Side-chain replacements in a minibinder against a Cellulomonas N-acetyltransferase

Target, an N-acetyltransferase from Cellulomonas (possibly one domain of it): MVPLPARRRCRATRCPRARARVGEGRENQPRSPGSKTGAGKHRVGPVTPLKWPANQPTLAADGLILRPWRETDADAVFAACQDPEIVRWTTIPFPYELKHAESYVGPMSADAWTHKTAVNFAVTDPAGTLVGSFGLVRMAPLQSVAEVGYWVAPDARRRGVAVRAAAAVTEWALRDVGFARVELLAAEGNAGSRRVAERIGFLQEGLLRSAAPGRNHERIDLVIYSKLATD

Starting minibinder, 79 residues: GDFDPDDAEDVQEAFDMLYQMYRRFGGDVPDDPEELAEELERLARRYPRFRKYLEIVKKVLKDPRLLDHFVYYVFYRFI

Folding the sequences together gives this model.
């Protein structure tokens, strides 16, 4: 009765540029069986190739250091990920165990960089105390799109860490790597993340109803924000 | 065609497909990687649009390193 078709989605999000007539990167293959002309020739301007440094860099952001993870970060990650707010607003394994933190800062981080699926930074104050994790939690290099995400360590909240670090990652993605678009998806009820998106200059594009699984057998609504290289 | 776990573009495409399948049709946040693995296989078998990806799903699920990498891609959503 009710579960007729799932809503038709273009790429998991409702992109405002929904395959517009912008002459970029797709369509108009020739239909003529005996001709190779037009196959791919009507692609308008390829996506500019991304510029990857050989190794994940260290970034700076107004009193913060954003660096690659180290194995010695595992205890701090384990401690932070016990926090109910991080559990609430992320999909980390539960219960969160030390082995999860060890994998996160070590082989998961290394494999993500190798395959360019994600890049997350350990964010510290100048004394080296971990204040959060910030990064491109998903990258779609072929589409020139990345998604920024983060958590702030419980003891570092309400100090503007999220605004500073998320801005730094976003600008690195848009300006240095060359992504055309960075997205931020925030649960509708996550007022903190939504305010961060607005403060760092993302534009709200809409509400994605029932967009992802949540905990406790519920699906959640996500607000989608974006920032473009041309902004 | 064949999935090559050493090819970054193959991994990116597989992970995007698995993530979209999970996000759009999953019912819950699994507690651990084994529950995620079971959910992905169930979804790929259940929905005709994803059944053609079943071999990729199995390759990811059977390789513990790829599965841990996919957990990183999916579960550490920071919103």
């Amino acid at each position: 009765m009710v579960p007729l078709p799932a809503r038709r989605r273009c790429r998991a999000t409702r992109c405002p540029r929904a395959r517009a007539r912008v002459g970029e990167g797709r369509e108009n293959q020739p239909r003529s069986p005996g001709s190779k002309t037009g196959a791919g020739k009507h692609r308008v301007g390829p996506v500019t190739p991304l510029k990857w440094p050989a190794n994940q860099p260290t970034l700076a952001a107004d009193g913060l250091i954003l660096r690659p993870w180290r194995e010695t970060d595992a205890d701090a990650v384990f401690a932070a990920c016990q926090d109910p707010e991080i559990v609430r607003w992320t999909t980390i394994p539960f219960p969160y165990e030390l082995k999860h933190a060890e994998s996160y800062v070590g082989p998961m981080s290394a494999d993500a960089w190798t395959h360019k699926t994600a890049v997350n930074f350990a964010v510290t104050d100048p004394a080296g105390t971990l204040v959060g994790s910030f990064g491109l939690v998903r990258m779609a290099p072929l589409q020139s799109v990345a998604e920024v995400g983060y958590w702030v360590a419980p003891d570092a909240r309400r100090r503007g860490v999220a605004v500073r670090a998320a801005a730094a990652v976003t600008e690195w993605a848009l300006r240095d790597v060359g992504f055309a678009r960075v997205e931020l998806l925030a649960a509708e009820g996550n007022a903190g993340s939504r305010r961060v998106a607005e403060r760092i200059g993302f534009l709200q594009e809409g509400l994605l109803r029932s967009a992802a699984p949540g905990r406790n057998h519920e699906r959640i609504d996500l607000v989608i924000y974006s920032k473009l290289a041309t902004d | 065609g064949d999935f090559d776990p050493d090819d970054a573009e193959d991994v990116q495409e597989a992970f995007d497909m698995l993530y979209q399948m999970y996000r759009r049709f999953g019912g819950d946040v699994p507690d651990d990687p084994e529950e995620l693995a079971e959910e992905l296989e169930r979804l790929a078998r259940r929905y005709p649009r994803f059944r053609k990806y079943l071999e990729i799903v199995k390759k990811v699920l059977k390789d513990p390193r790829l599965l841990d990498h996919f957990v990183y891609y999916v579960f550490y959503r920071f919103i």

The binder's first helix lies against target H115, T117, P141 and L142 and continues toward A211–P213. The loop after it meets target T91, F94 and G214–R219. The binder's fourth helix covers the target surface from Y104 to N120, and its C-terminal tail runs past target W89–Y96 to the strand residues R138, E147 and Y150.

All structures and outcomes here are computed, not measured. Each mutant is made from and compared with the parent sequence, meaning the best design up to that point. Replacements always refer to the binder.

(1) With D6->K, V29->L and I79->L, the modelled interface deteriorates sharply, and the parent sequence stays. In the parent, loop residue D6 only grazes target H115, V29 rests against target T91, G214 and R215, and the terminal I79 meets target W89 through both packing and a backbone hydrogen bond. The mutant cannot be placed reliably on the target, so the loss cannot be assigned to the charge reversal or to either change of hydrophobic shape.

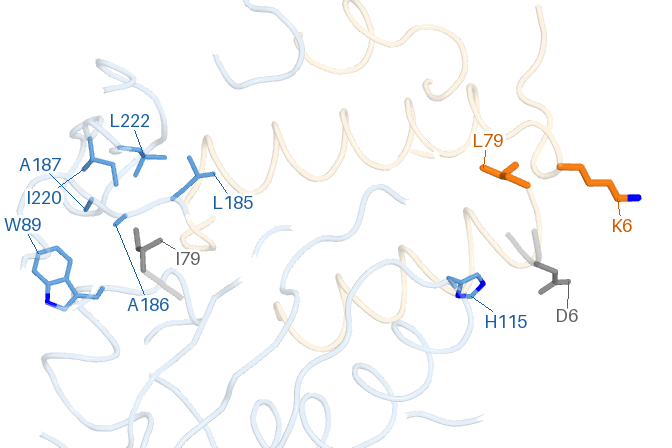
I79->L and D6->K laid onto the parent's pose near target W89, H115, I220 and L222, with old side chains gray, new ones orange and target residues blue. In every panel, a dashed line is a polar contact in that particular model; a bond that most other predictions lack is treated as absent in the text.

(2) R24->K leaves the ranking essentially unchanged and is not adopted. Arginine and lysine at this first-helix position both make only marginal contact with target R219. The positive charge is conserved, and the guanidinium group appears to add little.

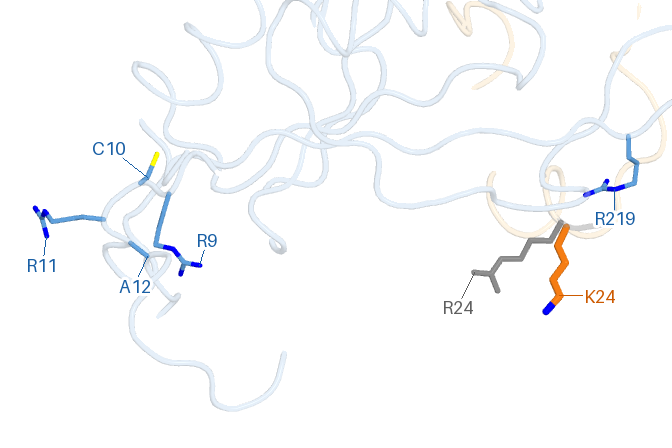
R24->K, with target R219 and R9–A12.

(3) The mutant carrying Q12->M, V74->G and I79->Q ranks far worse and is discarded. In the parent, Q12 of the first helix hydrogen-bonds to the backbone of target H115 and lies against P141, while the backbone of V74 bonds to target T91. Methionine cannot reproduce the amide's hydrogen bond, glycine may loosen the end of the fourth helix, and glutamine puts a polar group beside target W89. Any of these could contribute, and no dependable pose emerges to distinguish them.

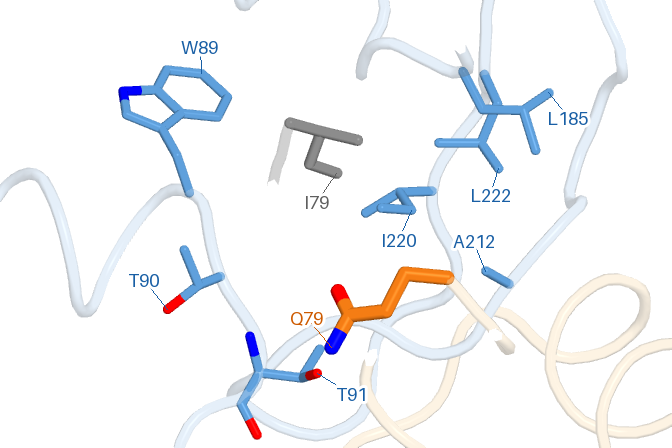
I79->Q laid onto the parent's pose, with target W89, T90, T91, I220 and L222.

(4) D7->V alone makes the modelled interaction much weaker, so the parent sequence is kept. D7 sits in the loop just before the first helix and only brushes target H115, which does not explain why the mutant has no credible placement. Aspartate often stabilizes the start of a helix, a role valine fills poorly, so the effect may arise within the binder.

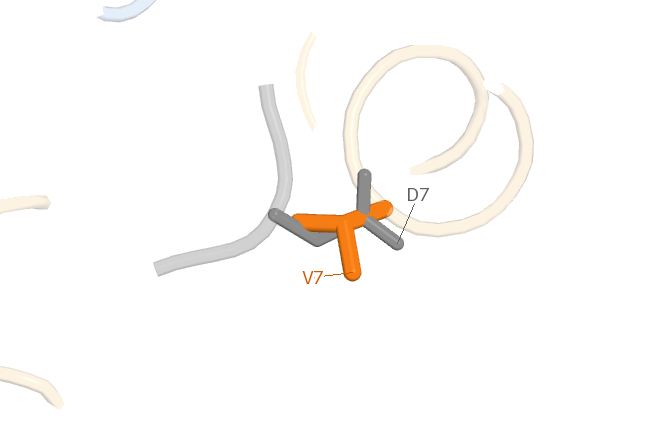
D7->V, with no target residue near enough to be drawn.

(5) D6->N, E9->D and F78->L together rank far worse and are dropped. In the parent, D6 is peripheral, E9 of the first helix leans on target L142, and F78 in the tail lies against target G149, Y150 and W151. The replacements remove a charge, shorten a side chain and take away an aromatic ring, respectively. Each looks conservative, but the resulting pose is too uncertain to show which matters.

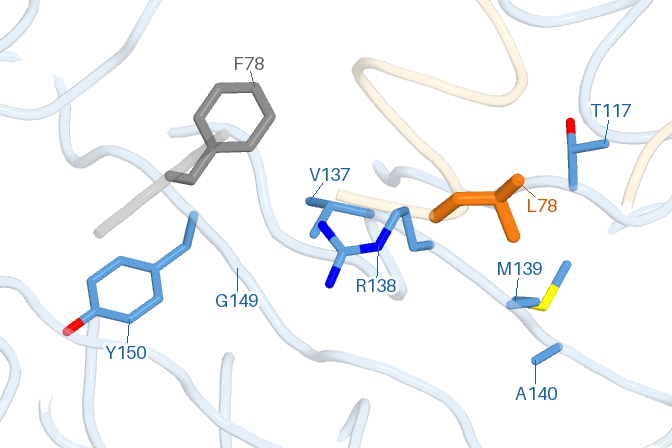
F78->L laid onto the parent's pose, with target V137–A140, G149 and Y150.

(6) With F75->M, the modelled interface improves, and this mutant becomes the parent sequence. F75, just past the fourth helix, rests against target T91. M75 instead contacts target P93, and its backbone forms hydrogen bonds with target T91 and I92. Binder F78 also gains contact with target S193. A flexible, unbranched side chain probably lets the tail's main chain settle closer to this target loop than the rigid ring allows.

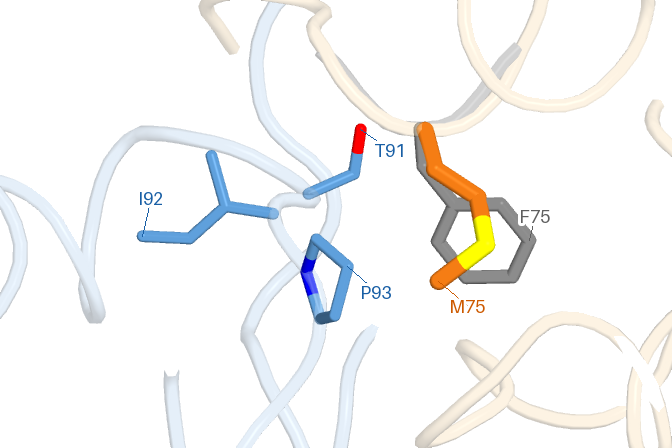
F75->M, with target T91, I92 and P93.

(7) The combination Q20->D, V29->P and F78->I ranks worse and is not carried forward. Position 20, in the first helix, has no persistent target contact in either form. P29 keeps target T91 but loses G214 and R215, including the backbone hydrogen bond to G214, consistent with proline's lack of an amide hydrogen. I78 contacts target G149 and Y150, where F78 meets Y150 and S193.

The binder also shifts. Its D28 and M75 gain packing against target N216 and T91, but backbone hydrogen bonds from G26, D31 and M75 to target R219, F94 and T91 disappear. Disturbed main-chain pairing is a plausible cause, although no replacement is isolated.

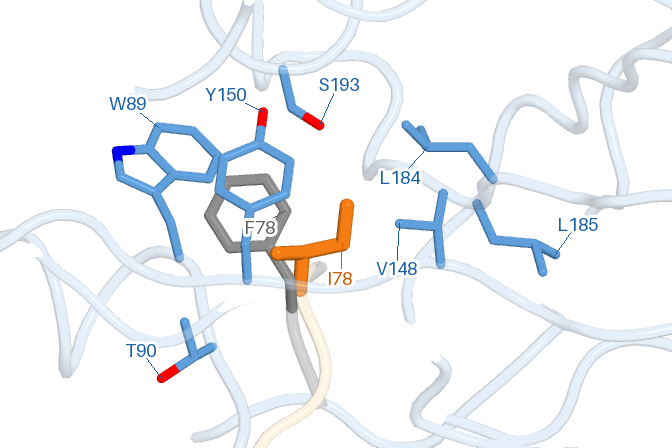
F78->I, with target W89, Y150, L185 and S193.

(8) D28->E makes the modelled interface deteriorate sharply, and the parent sequence stands. Loop residue D28 lies against target H217, hydrogen-bonds to it, and also bonds to the backbone of target N216 and H217. E28 retains only the hydrogen bond to H217 itself. Backbone bonds from binder V29 to target G214 and from binder P5 to target H115 are lost too. In this sequence context, the extra methylene seems to carry the carboxylate out of register with the target's main chain.

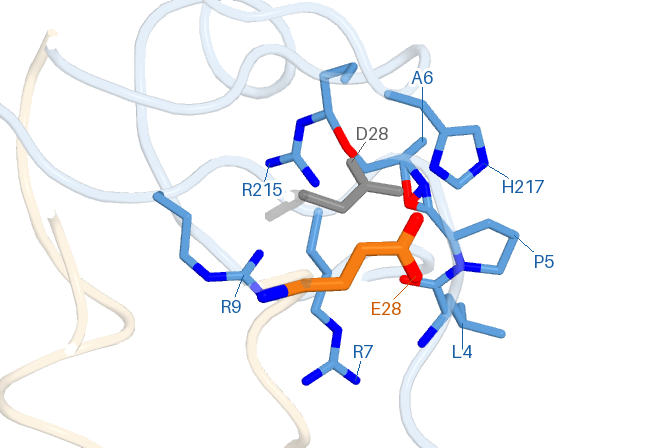
D28->E, with target R215, H217 and L4–R7.

(9) With D7->S, V29->L and F78->T, the ranking holds about level, and the parent sequence is retained. S7 grazes target H115 as D7 does, and L29 preserves valine's contacts. T78 trades aromatic packing for a hydrogen bond to the backbone of target Y150. Binder I79 gains target L222, while binder E9, D28 and R77 lose contacts with target L142, N216 and V137.

Gains and losses may offset each other. Serine can cap a helix much as aspartate does, which could explain why it is tolerated where valine is not. The result also suggests that V29->L is not the main problem in mutant 1.

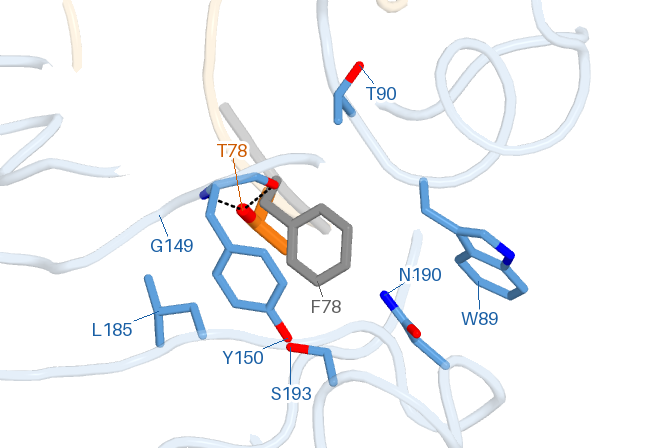
F78->T, with target W89, G149, Y150 and S193.

(10) The modelled interaction gets much weaker with V29->Q, R77->N and I79->E, and the mutant is set aside. In the parent's tail, R77 forms a salt bridge with target E147, despite lying near the like-charged R138. I79 contacts target W89, T90, T91 and I220. Asparagine cannot make that salt bridge, and the other replacements put polar groups where hydrophobic side chains meet the target. These are possible causes only, since the prediction settles on no trustworthy pose.

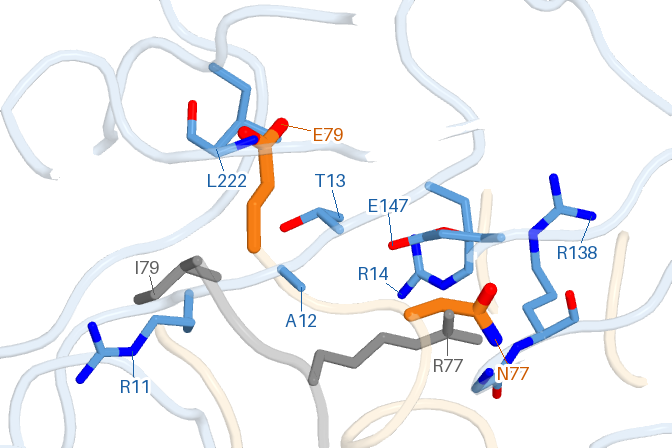
I79->E and R77->N laid onto the parent's pose, with target V137, R138, E147, A186 and L222.

(11) M17->N, Y19->H and Y22->L, all in the first helix, rank far worse and are not kept. Of these positions, only Y22 has a lasting target contact in the parent, against P213. Aromatic rings stack well on proline, so leucine may be a poor substitute, and asparagine at position 17 may destabilize the helix. The mutant's placement is too uncertain to support either explanation.

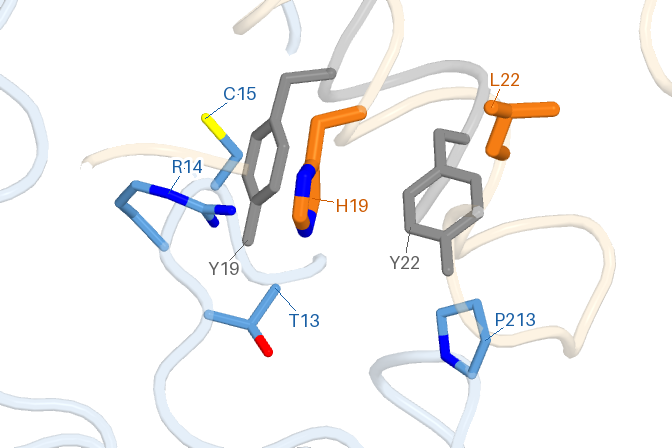
Y19->H and Y22->L laid onto the parent's pose, with target P213 and T13–C15.

(12) With D16->Q, D28->E and D31->R, the modelled interaction gets stronger, and all three replacements enter the parent sequence. In the first helix, D16 gives up a salt bridge with target R138, and Q16 only skims target M139, A140 and Q143. In the loop, R31 keeps the backbone hydrogen bond with target F94. E28 again lacks aspartate's bonds to the target backbone, but here it both hydrogen-bonds to and lies against target H217.

The pose shifts, and the contacts do not readily explain the gain. Because D28->E is strongly unfavorable alone, the accompanying replacements probably change the setting in which it acts.

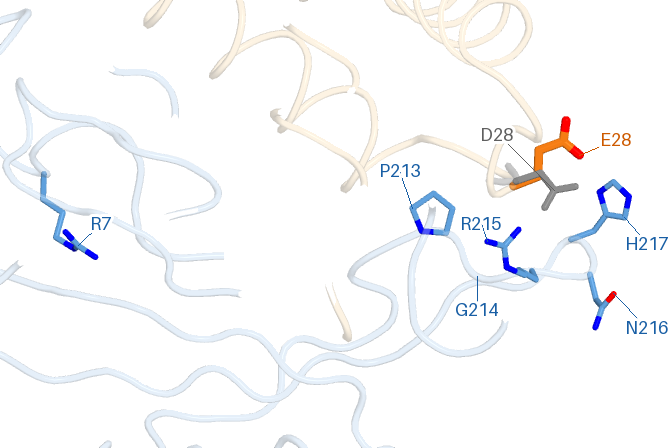
D28->E, with target P213–H217 and R7.

(13) G26->A makes no appreciable difference to the ranking and is not taken up. The backbone hydrogen bond from this loop position to target R219 persists, and the new methyl group touches target P213. There appears to be room for a small side chain, but little to gain from it.

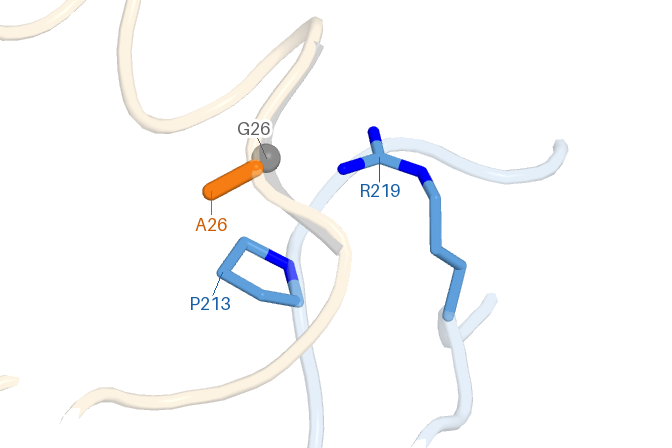
G26->A, with target P213 and R219.

(14) The modelled interface deteriorates with E13->Q, H69->L and Y76->S, leaving the parent sequence in place. Q13, in the first helix, sits more closely against target L142 than E13 does. L69, in the fourth helix, keeps target D111, A112 and H115 but loses histidine's packing and hydrogen bond with T117. In the tail, Y76 lies among target I92, P93, Y96 and Y104 and hydrogen-bonds to Y96, whereas S76 merely brushes target T91 and R138.

The binder moves, and its R65, V71 and Y72 lose packing against target D111, M108 and A118. New contacts from Q16 and F78 to target A140 and T91 do not compensate. Vacating the tyrosine's hydrophobic site is a likely cost, though it cannot be separated from the loss at position 69.

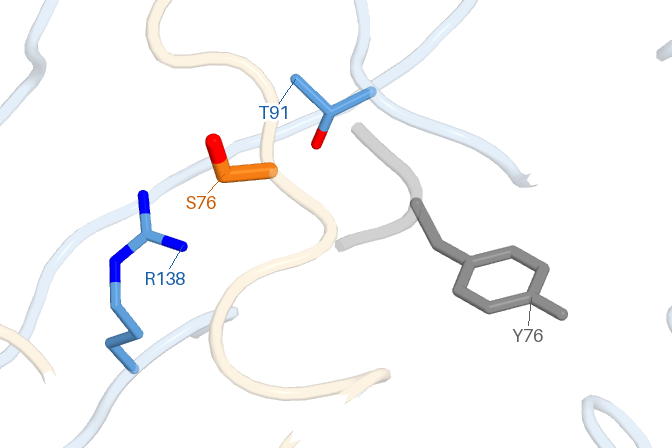
Y76->S, with the old binder laid onto the new pose and target T91 and R138 drawn.

(15) V74->D ranks far worse and is rejected. V74, at the end of the fourth helix, has only slight contact with target T91 and R138, and the mutant yields no reliable complex despite that nearby positive charge. Aspartate, like the glycine in mutant 3, favors a helix poorly and removes hydrophobic bulk. Valine may therefore mainly support the binder's own structure.

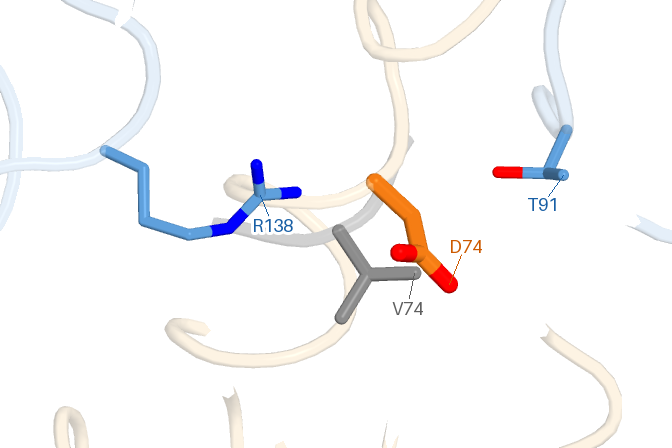
V74->D, with target T91 and R138.

(16) D7->M makes the modelled interaction much weaker, and the parent sequence remains. The faint contact between D7 and target H115 again cannot account for the absence of a well-defined pose. Valine and methionine both rank poorly here, while serine is tolerated in combination, suggesting that the start of the helix needs a small polar residue.

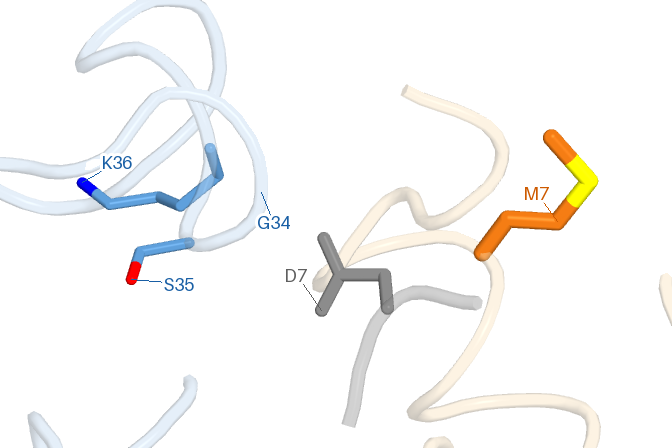
D7->M laid onto the parent's pose, with target G34, S35 and K36.

(17) With E9->Q, the ranking is practically the same, and the parent sequence is kept. Contact between this first-helix position and target L142 becomes marginal, and binder E28 and I79 lose packing against target H217 and I220. Neither those contacts nor the charge at position 9 appears decisive.

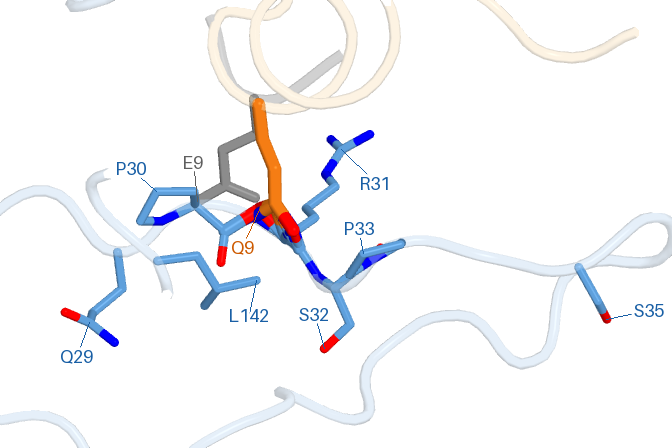
E9->Q, with target L142 and Q29–P33.

The best design overall is mutant 12, which carries D16->Q, D28->E, D31->R and F75->M. It ranks far better than the starting sequence, and its predicted interface is confident.

Final sequence: GDFDPDDAEDVQEAFQMLYQMYRRFGGEVPRDPEELAEELERLARRYPRFRKYLEIVKKVLKDPRLLDHFVYYVMYRFI

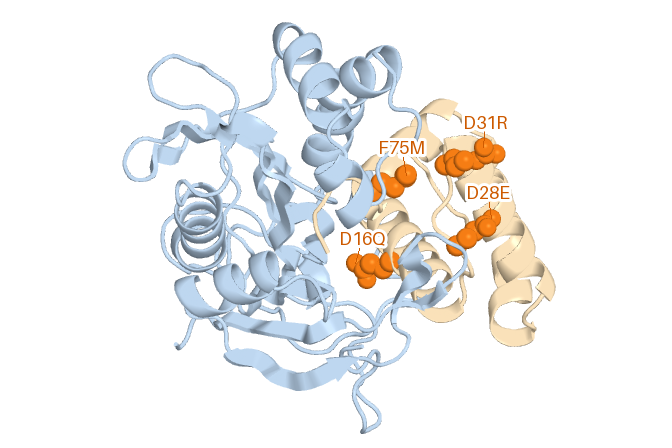
The whole final complex, with the target pale blue, the binder pale orange and side chains that differ from the start shown as orange spheres.

The predictions favor a binder whose fourth helix and tail present aromatic and hydrophobic side chains, supported by polar contacts. Binder Y72 covers target Y104, M108 and A112 and hydrogen-bonds to N120. H69 bonds to target T117, and Y76 fills the site beside target Y96. Binder R65 and R77 pair with target D111 and E147, while I79 lies against target W89. Position 75 does better with flexible methionine than with phenylalanine, and position 78 tolerates threonine in combination.

In the first helix, the favored design retains Q12 against target H115, Y22 against P213 and R23 against A211 and A212, although none is tested alone. The following loop accommodates glycine or alanine at 26 and valine or leucine at 29. Glutamate at 28 is favored only in the company of Q16 and R31.

The predictions argue against hydrophobic residues at position 7 and aspartate at 74, even though both positions have little target contact. Less directly, because the evidence comes from combined replacements, they also discourage proline at 29, loss of the side chains of H69, Y76 or R77, and any of the substitutes tried for I79.